The surface this binder covered was a helix, the face of a neighbouring sheet and a short loop on the protein component of ribonuclease P from Hyphomicrobiales. In bacteria, this protein helps a catalytic RNA process transfer RNA precursors. Every structure and binding outcome here was predicted by computer, and none was measured.

The target sequence: MREPRATTVGRLTKRSDFVAAASGRRFHTERMTVQGLLRDDRNTSRLPEDGLRIGLTVTKRVGHATERNRIKRRLRSACGMVGLDYADIRADIVVIGRRDILAADYDVLIDDLRRALRVVTKPKTARPEGRPTPSSPPNGERRGHSHAQ

The starting binder, 68 residues long: NARRSEDEEEEEEEREFLRLVRAAKRLLKRLPEGASVYFRFGGITYRFTREQLEDLLEILEEEEEEEQ

Backbone model:
């Protein structure tokens, strides 16, 4: 396997980076919420421009400090494994661990992260211009058969 | 000097950050489900849905507690 992903997966620790990632894509399961923001969409990072960065967090509401630390260790291990497959993607990732991680099989955590990273690192597909999307037409009032140009 | 400029930007960012946290806490008390808000931070305007804002505050609450 000749891969350019010999780069390391960085850590995301600054508050401004968490703020930016929170505005990005979101993927969630019962065990975690994953946020991702491509750095090309952000433009203000002072950290290395290449490669993936991951921030891990677990809120106080999840449990006691011992439980939170255990969740972080499990996430760190799973992110270390899955993140290498995405190491060359210029994205900032935040993983918010939830209590259900304590009882989850490791393979489930791996699957969660693989799905999450695939979703949150996709090129921008939404196209909001700051306008609300028009309501879907509920019935057949369609003139869309011809796109008048 | 570039270092002085960076220190001033960091201090400004921290003040903006604290303002964002306060505003977000107030808005969540009355923000309806499905609504979005816009916040300016570091010269960038971000759009947060209610869920995104809740997630952000979850992260910030953990950092606040580590000081205690």
């Amino acid at each position: 396997m000749r891969e350019p992903r010999a780069t390391t997966v960085g850590r995301l620790t600054k508050r401004s980076d968490f703020v930016a990632a929170a505005s990005g894509r979101r993927f969630h399961t019962e065990r975690m919420t994953v946020q991702g923001l491509l750095r090309d969409d952000r433009n203000t990072s002072r950290l290395p421009e290449d490669g993936l960065r991951i921030g891990l967090t677990v809120t106080k509401r999840v449990g006691h400090a011992t439980e939170r630390n255990r969740i972080k260790r499990r996430l760190r291990s799973a992110c270390g494994m899955v993140g290498l497959d995405y190491a060359d993607i210029r994205a900032d990732i935040v993983v918010i661990g939830r209590r259900d991680i304590l009882a989850a099989d490791y393979d489930v955590l791996i699957d969660d992260l693989r799905r999450a990273l695939r979703v949150v690192t996709k090129p921008k597909t939404a196209r909001p211009e700051g306008r609300p999307t028009p309501s879907s037409p509920p019935n057949g009032e369609r003139r869309g058969h011809s796109h008048a140009q | 000097n570039a270092r002085r400029s960076e220190d001033e930007e960091e201090e400004e960012e921290e003040r903006e950050f604290l303002r964002l946290v306060r505003a977000a806490k107030r808005l969540l008390k009355r923000l309806p489900e499905g609504a979005s808000v816009y916040f300016r931070f570091g010269g960038i305007t971000y759009r947060f849905t209610r869920e995104q804002l809740e997630d952000l505050l979850e992260i910030l609450e953990e950092e606040e507690e580590e000081e205690q």

On the target, the helix ran from Arg15 past Val19 to Ser23, the sheet presented Arg26, Thr57 and Ile96, and Lys60, Arg61 and Arg98 added positive charge around the edge. The binder faced all this with two helices and two strands. Each trial altered the best design so far, which we'll call the current lead.

## Trial 1: positions 17 and 55

Here's the takeaway for Phe17→Pro with Asp55→Leu: predicted binding held steady. In the binder's first helix, Phe17 had rested on the target's Arg15 and Val19. In its second, Asp55 had formed salt bridges with the target's Arg26 and Arg98 and touched Ile96. The variant could not be placed reliably, so the contacts don't explain why giving these up cost so little. The starting design stayed.

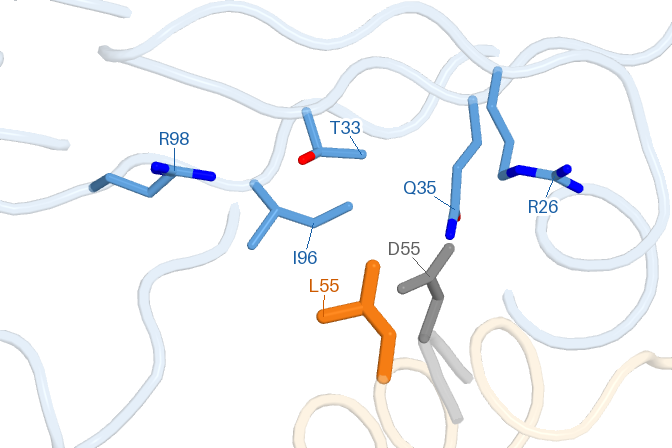
Asp55→Leu beside the target's Arg26, Ile96 and Arg98, with the old side chain gray, the new one orange and target residues blue. Only one of the repeated predictions is pictured each time, with dashes for its possible hydrogen bonds; the text follows the consensus of the predictions, so the two can differ.

## Trial 2: positions 13 and 52

Against the current lead, Glu13→Tyr with Gln52→Asp came out worse in the prediction. Glu13 had only grazed the target's Ser16, but Gln52, in the second helix, had hydrogen-bonded to the backbone of the target's Ala22 and Gly24. No dependable pose emerged. Aspartate is shorter and cannot donate hydrogen bonds, which may have mattered. We kept neither change.

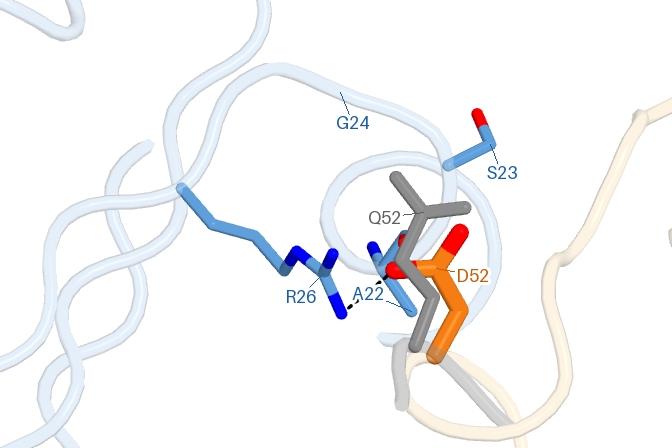
Gln52→Asp near the target's Ala22, Ser23 and Gly24.

## Trial 3: positions 48 and 63

It seemed from the modelling that Phe48→Tyr with Glu63→Phe bound more strongly than the current lead. On the binder's second strand, Tyr48 kept the old ring's packing against the target's Ala22 and Ser23 and added a hydrogen bond to the backbone of Val19. In the second helix, position 63 traded a salt bridge with the target's Arg15 for packing against Arg15 and Phe18. Either the new hydroxyl or the added nonpolar surface could have helped, and both changes went forward.

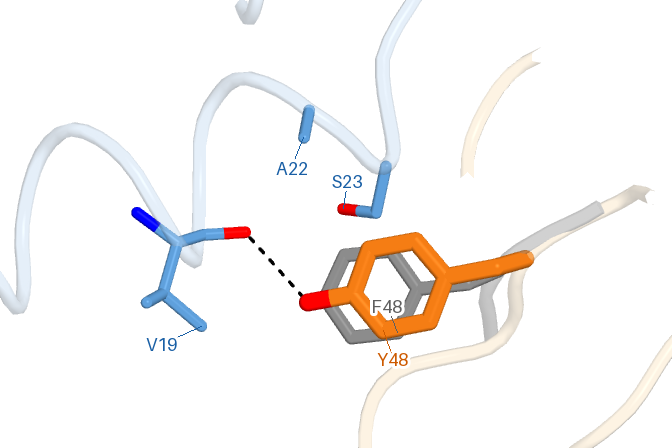
Phe48→Tyr with the target's Val19, Ala22 and Ser23.

## Trial 4: positions 44, 52 and 65

The takeaway for Ile44→Trp, Gln52→Phe and Glu65→Tyr was that predicted binding deteriorated sharply. The binder's Ile44 had made no lasting contact, and Glu65 had only brushed the target's Lys60. Gln52 had been bonding to the backbone of the target's Ser23 and Gly24, which phenylalanine's side chain cannot do. That made it the likeliest culprit, though the variant had no trustworthy pose. We dropped all three.

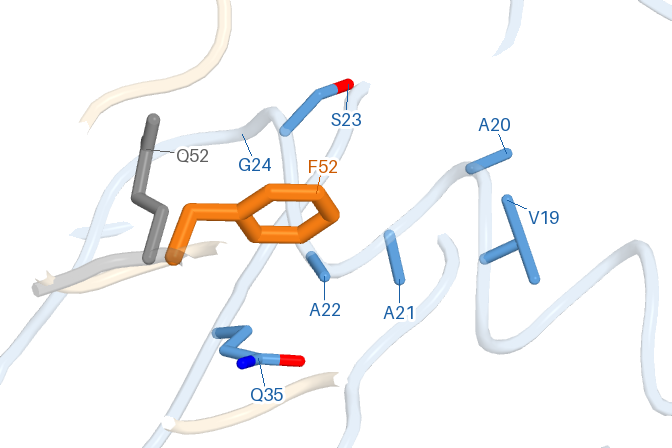
Gln52→Phe near the target's Ala22, Ser23 and Gly24, with the variant laid onto the earlier design's pose.

## Trial 5: positions 47, 63 and 65

Next to the current lead, Arg47→Glu, Phe63→Met and Glu65→Gln were together predicted to be about equivalent. Methionine packed against the target's Arg15 and Phe18 as the ring had, suggesting that a flexible nonpolar chain could serve here. Binder positions 47 and 65 stayed at the fringe, by the target's Ser23 and Lys60. The pose shifted, and the current lead stood.

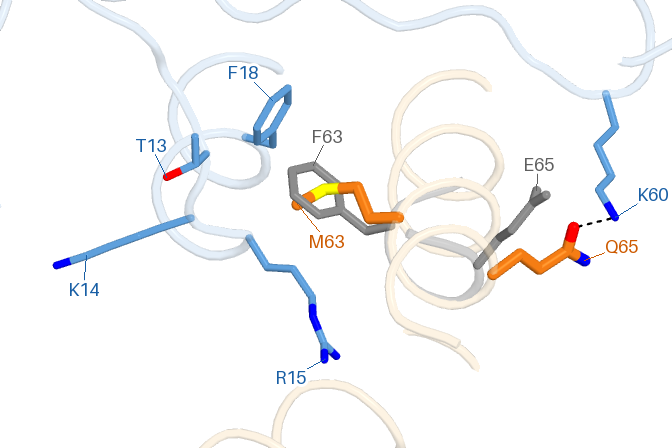
Phe63→Met and Glu65→Gln near the target's Arg15, Phe18 and Lys60, with the old binder laid onto the new pose.

## Trial 6: positions 17 and 63

The variant with Phe17→Lys and Phe63→Leu seemed, in the model, to bind less strongly than the current lead. Leucine preserved the packing against the target's Arg15 and Phe18. Lys17 still touched Arg15, but now brought a positive charge up against another. Repulsion was a plausible cause, and the binder's Tyr46 also lost contact with the target's Val19. Neither change stayed.

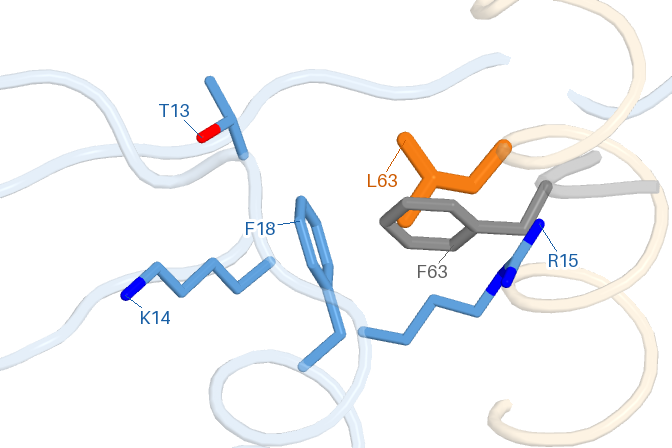
Phe63→Leu beside the target's Arg15 and Phe18.

## Trial 7: positions 48 and 63

For Tyr48→Trp with Phe63→Gln, the takeaway was a steep fall in predicted binding. No reliable pose was found. Tryptophan is bulkier and lacks the hydroxyl that had reached the backbone of the target's Val19, while glutamine offered a polar tip where a ring had met the target's Phe18. Either could have done the damage, and we left both behind.

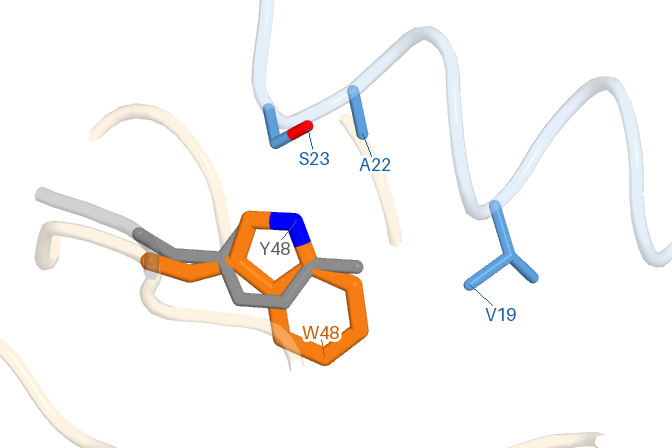
Tyr48→Trp near the target's Val19, Ala22 and Ser23.

## Trial 8: positions 44 and 55

Compared with the current lead, Ile44→Leu with Asp55→Pro was predicted to be far worse. The binder's Ile44 had no regular partner on the target, whereas Asp55 had paired with the target's Arg26. The variant's placement was uncertain. Proline removes that charge, but it also tends to break helices, and this helix carried much of the interface. The pair was discarded.

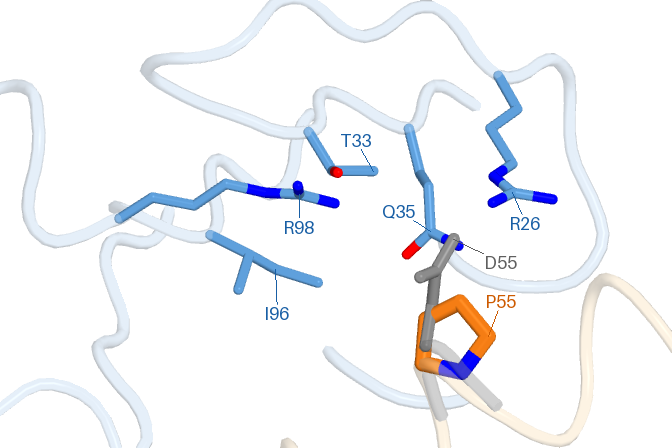
Asp55→Pro near the target's Arg26, Gln35 and Arg98.

## Trial 9: positions 52 and 61

It appeared that Gln52→Ile with Glu61→Gln would bind less strongly than the current lead, according to the prediction. Binder position 61 had no steady contact before or after. Ile52 packed against the target's Ala22 and Arg26, but the hydrogen bonds to the backbone of Ser23 and Gly24 were gone. Packing apparently could not replace them, even with a few new contacts elsewhere. We kept the current lead.

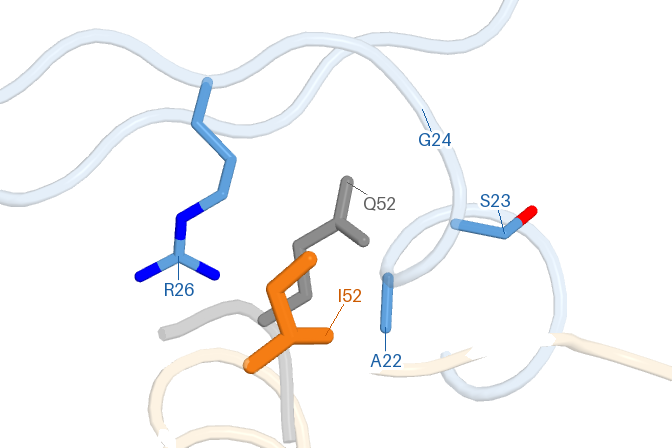
Gln52→Ile among the target's Ala22, Ser23, Gly24 and Arg26.

## Trial 10: positions 41 and 52

Here's the takeaway for Phe41→Met with Gln52→Glu: computed binding deteriorated badly. Phe41, on the binder's first strand, had lain against the target's Ser16 and Val19. Glutamate has nearly glutamine's shape but lacks the amide that donates hydrogen bonds to backbone oxygens. With no credible pose, the lost ring and the lost donor both remained suspects, and neither change was kept.

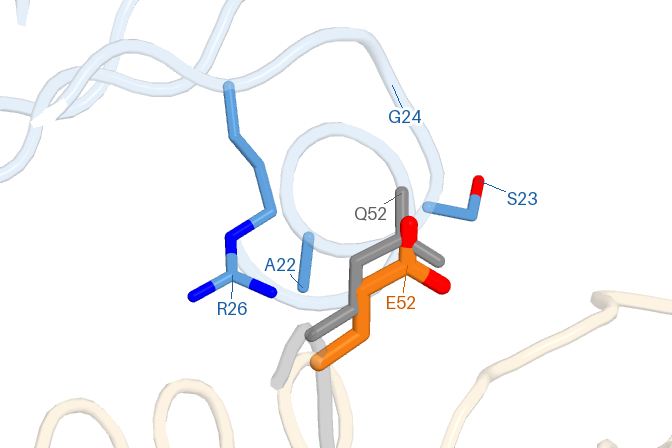
Gln52→Glu beside the target's Ala22, Ser23 and Gly24.

## Trial 11: positions 48, 58 and 63

Set against the current lead, Tyr48→Thr, Glu58→Tyr and Phe63→Ala came out far worse in the prediction. Two rings that had covered the target's helix became small side chains, and the binder's Glu58, which had touched the target's Thr59 and paired with Arg61, lost its charge. The model settled on no clear pose. Too much contact had probably gone at once, and we dropped the set.

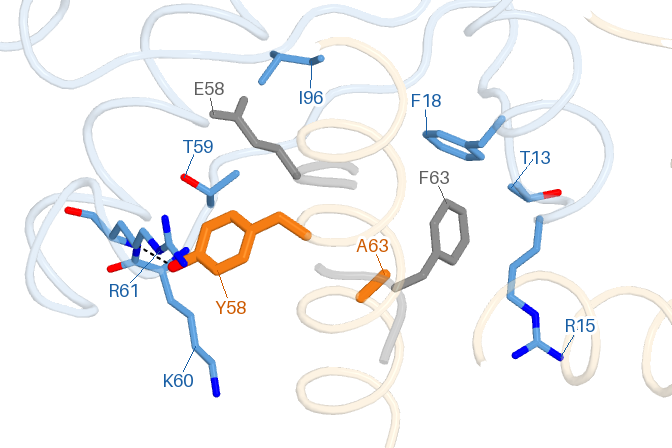
Glu58→Tyr and Phe63→Ala near the target's Arg15, Phe18, Thr59 and Arg61.

## Trial 12: positions 56, 58 and 63

The variant with Leu56→Phe, Glu58→Thr and Phe63→Tyr seemed to bind about as strongly as the current lead in the model. The binder's Phe56 kept leucine's contact with the target's Val19 but lost Ala22, and Thr58 no longer held on to the target. Tyr63 kept the target's Arg15 and Phe18 and also reached Thr57. In a shifted pose, gains and losses may have cancelled, so nothing went forward.

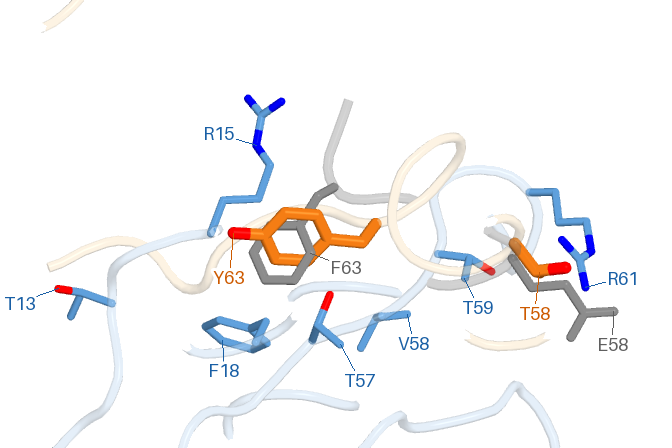
Phe63→Tyr and Glu58→Thr near the target's Arg15, Phe18, Thr57 and Arg61, with the old binder laid onto the new pose.

## Trial 13: positions 38 and 62

The takeaway for Tyr38→Arg with Glu62→Tyr was that predicted binding improved. Position 38, on the binder's first strand, stayed clear of the target. In the second helix, Glu62 had been resting on the target's Thr59, and tyrosine now lay against Thr57 and Val58. Nearby, the binder's Glu61 gained a salt bridge with the target's Arg61. The broad ring may have seated this end of the helix better, and both changes were carried forward.

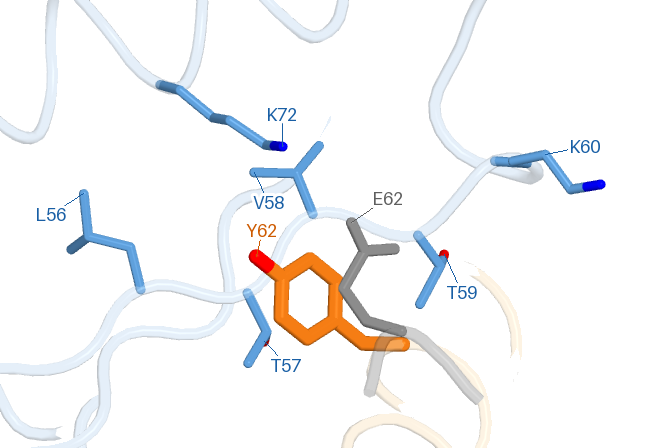
Glu62→Tyr by the target's Thr57, Val58 and Thr59.

## Trial 14: positions 56 and 62

Relative to the current lead, Leu56→Trp with Tyr62→Asn was computed to be much worse. The binder's Leu56 had fitted against the target's Val19 and Ala22, where tryptophan may have been too large. Asparagine would cover less of the target's Thr57 and Val58 than tyrosine had. No firm pose was available to check either idea, and we kept neither change.

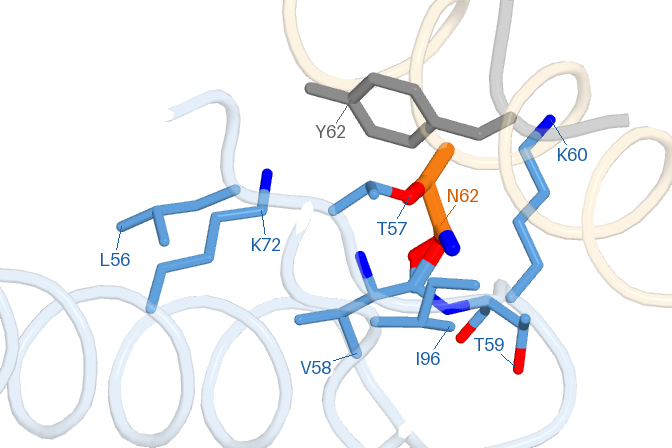
Tyr62→Asn near the target's Thr57, Val58 and Lys72.

## Trial 15: positions 17 and 65

It seemed that Phe17→Gln with Glu65→Arg bound less strongly than the current lead, as modelled. Gln17 kept contact with the target's Arg15 but lost Val19. Glu65 had by now settled against the target's Thr59 and Lys60, bonding to the latter's backbone. Arginine gave that up and put like charge beside the lysine, probably a poor match for this basic edge. Both changes were dropped.

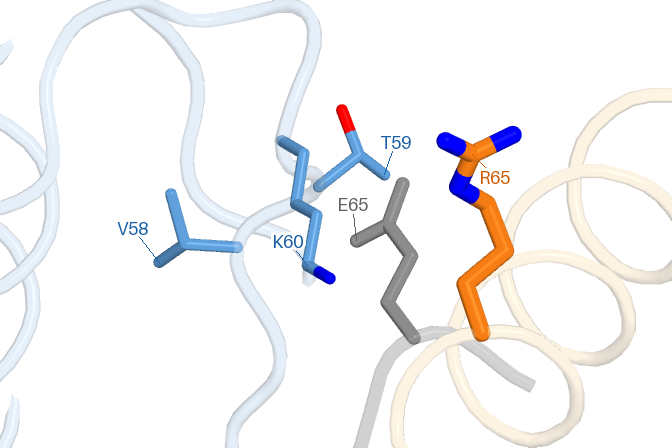
Glu65→Arg beside the target's Thr59 and Lys60.

## Trial 16: positions 14 and 18

Here's the takeaway for Glu14→Met with Leu18→Arg: binding was predicted to improve. Both sat in the binder's first helix, where position 18 made no lasting target contact either way. Position 14 exchanged a salt bridge with the target's Arg15 for packing against it. Arginine's carbon stem can accept a nonpolar neighbour, though that small difference doesn't fully explain the gain. Both changes joined the current lead.

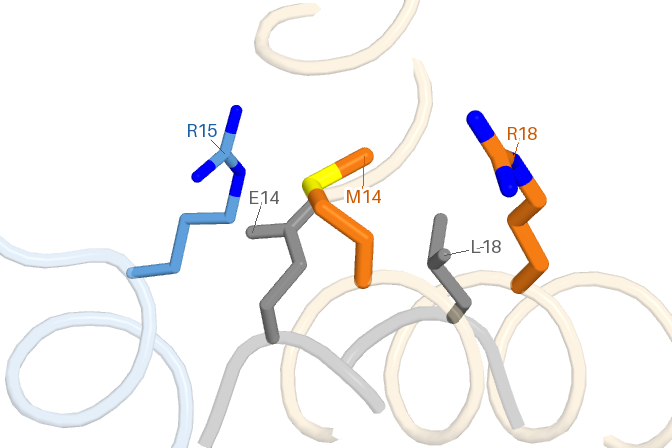
Glu14→Met and Leu18→Arg, shown with the target's Arg15.

## Trial 17: positions 58, 59 and 62

Against the current lead, Glu58→Leu, Ile59→Phe and Tyr62→Leu were together predicted to be far worse. Phe59 kept isoleucine's contacts with the target's Phe18, Val94 and Ile96 and added Thr57. But Leu58 gave up the target's Arg98 and Ile96 for Thr59, and Leu62 scarcely reached Thr57. The pose moved, and the binder's Glu61 and Glu65 lost their polar links to the target. This end of the helix had apparently loosened, and we kept none of the changes.

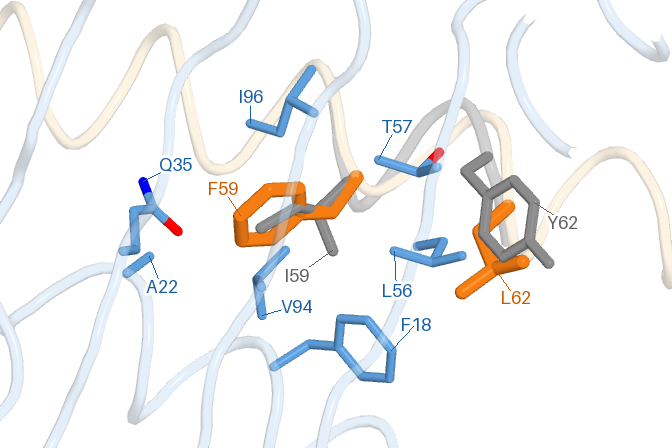
Ile59→Phe and Tyr62→Leu near the target's Phe18, Thr57, Val94 and Ile96, with the old binder laid onto the new pose.

## Trial 18: positions 10, 17 and 55

The variant with Glu10→Asp, Phe17→Val and Asp55→Ser seemed, in the prediction, to bind far more strongly than the current lead. Asp10 formed a salt bridge with the target's Arg15, where glutamate had made no steady contact. Val17 drew back from that arginine, while the binder's Glu13 and Phe41 gained contact with it, perhaps because there was more room. Ser55 exchanged a salt bridge with the target's Arg26 and packing on Ile96 for hydrogen bonds to Arg26 and Gln35. The credit couldn't be divided, and all three changes were kept.

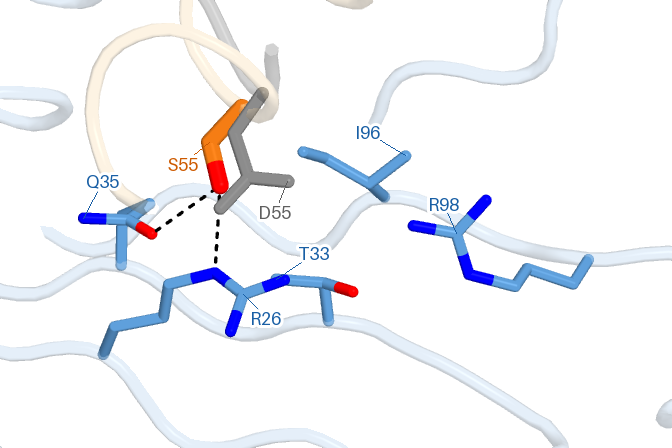
Asp55→Ser with the target's Arg26, Gln35 and Ile96.

## What the predictions favored

That variant was the best overall, with a confidently modelled interface and far better predicted binding than the starting design.

Its sequence: NARRSEDEEDEEEMREVRRLVRAAKRLLKRLPEGASVRFRFGGITYRYTREQLESLLEILEYFEEEEQ

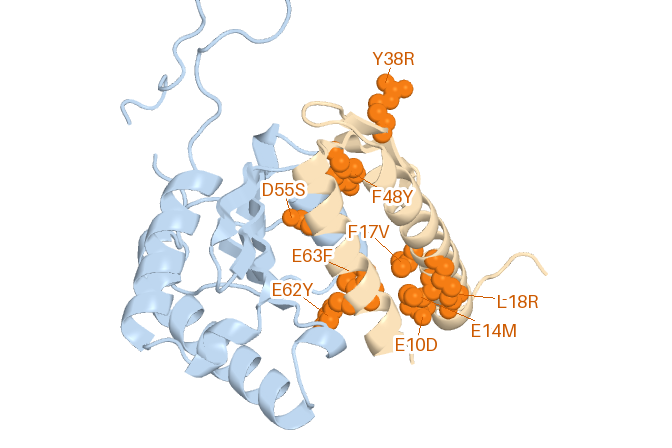
The whole final complex, with the target pale blue, the binder pale orange and side chains that differ from the start as orange spheres.

Changes always came in groups, so each preference remains an inference. The predictions favored a nonpolar core: binder Phe41, Tyr46 and Leu56 around the target's Val19, and Ile59 against the target's Phe18, Val94 and Ile96. Binder position 63 suited a large, mostly nonpolar side chain, with phenylalanine, methionine and tyrosine all workable. Position 62 suited tyrosine, lying along the target's Thr57 to Thr59 and finally bonding to Lys72.

Hydrogen bonds flanked that core, from binder Tyr48 to the backbone of the target's Val19 and from a small serine at 55 to Arg26 and Gln35. Binder Gln52 bonded to the backbone of the target's Ser23 and Gly24, and every variant that replaced it fared worse. The target's Arg15 took both nonpolar packing, from binder Met14 and Phe63, and acidic partners, from Asp10, Glu13 and Glu67. Binder glutamates at 58, 61 and 65 lined the target's basic edge.

The predictions argued against positive charge at binder positions 17 and 65, tryptophan at 48 or 56, proline at 55, and trading the rings at 48, 62 and 63 for small or polar side chains. What they favored was a snug nonpolar centre, hydrogen bonds to the target's exposed backbone, and negative charge around the rim.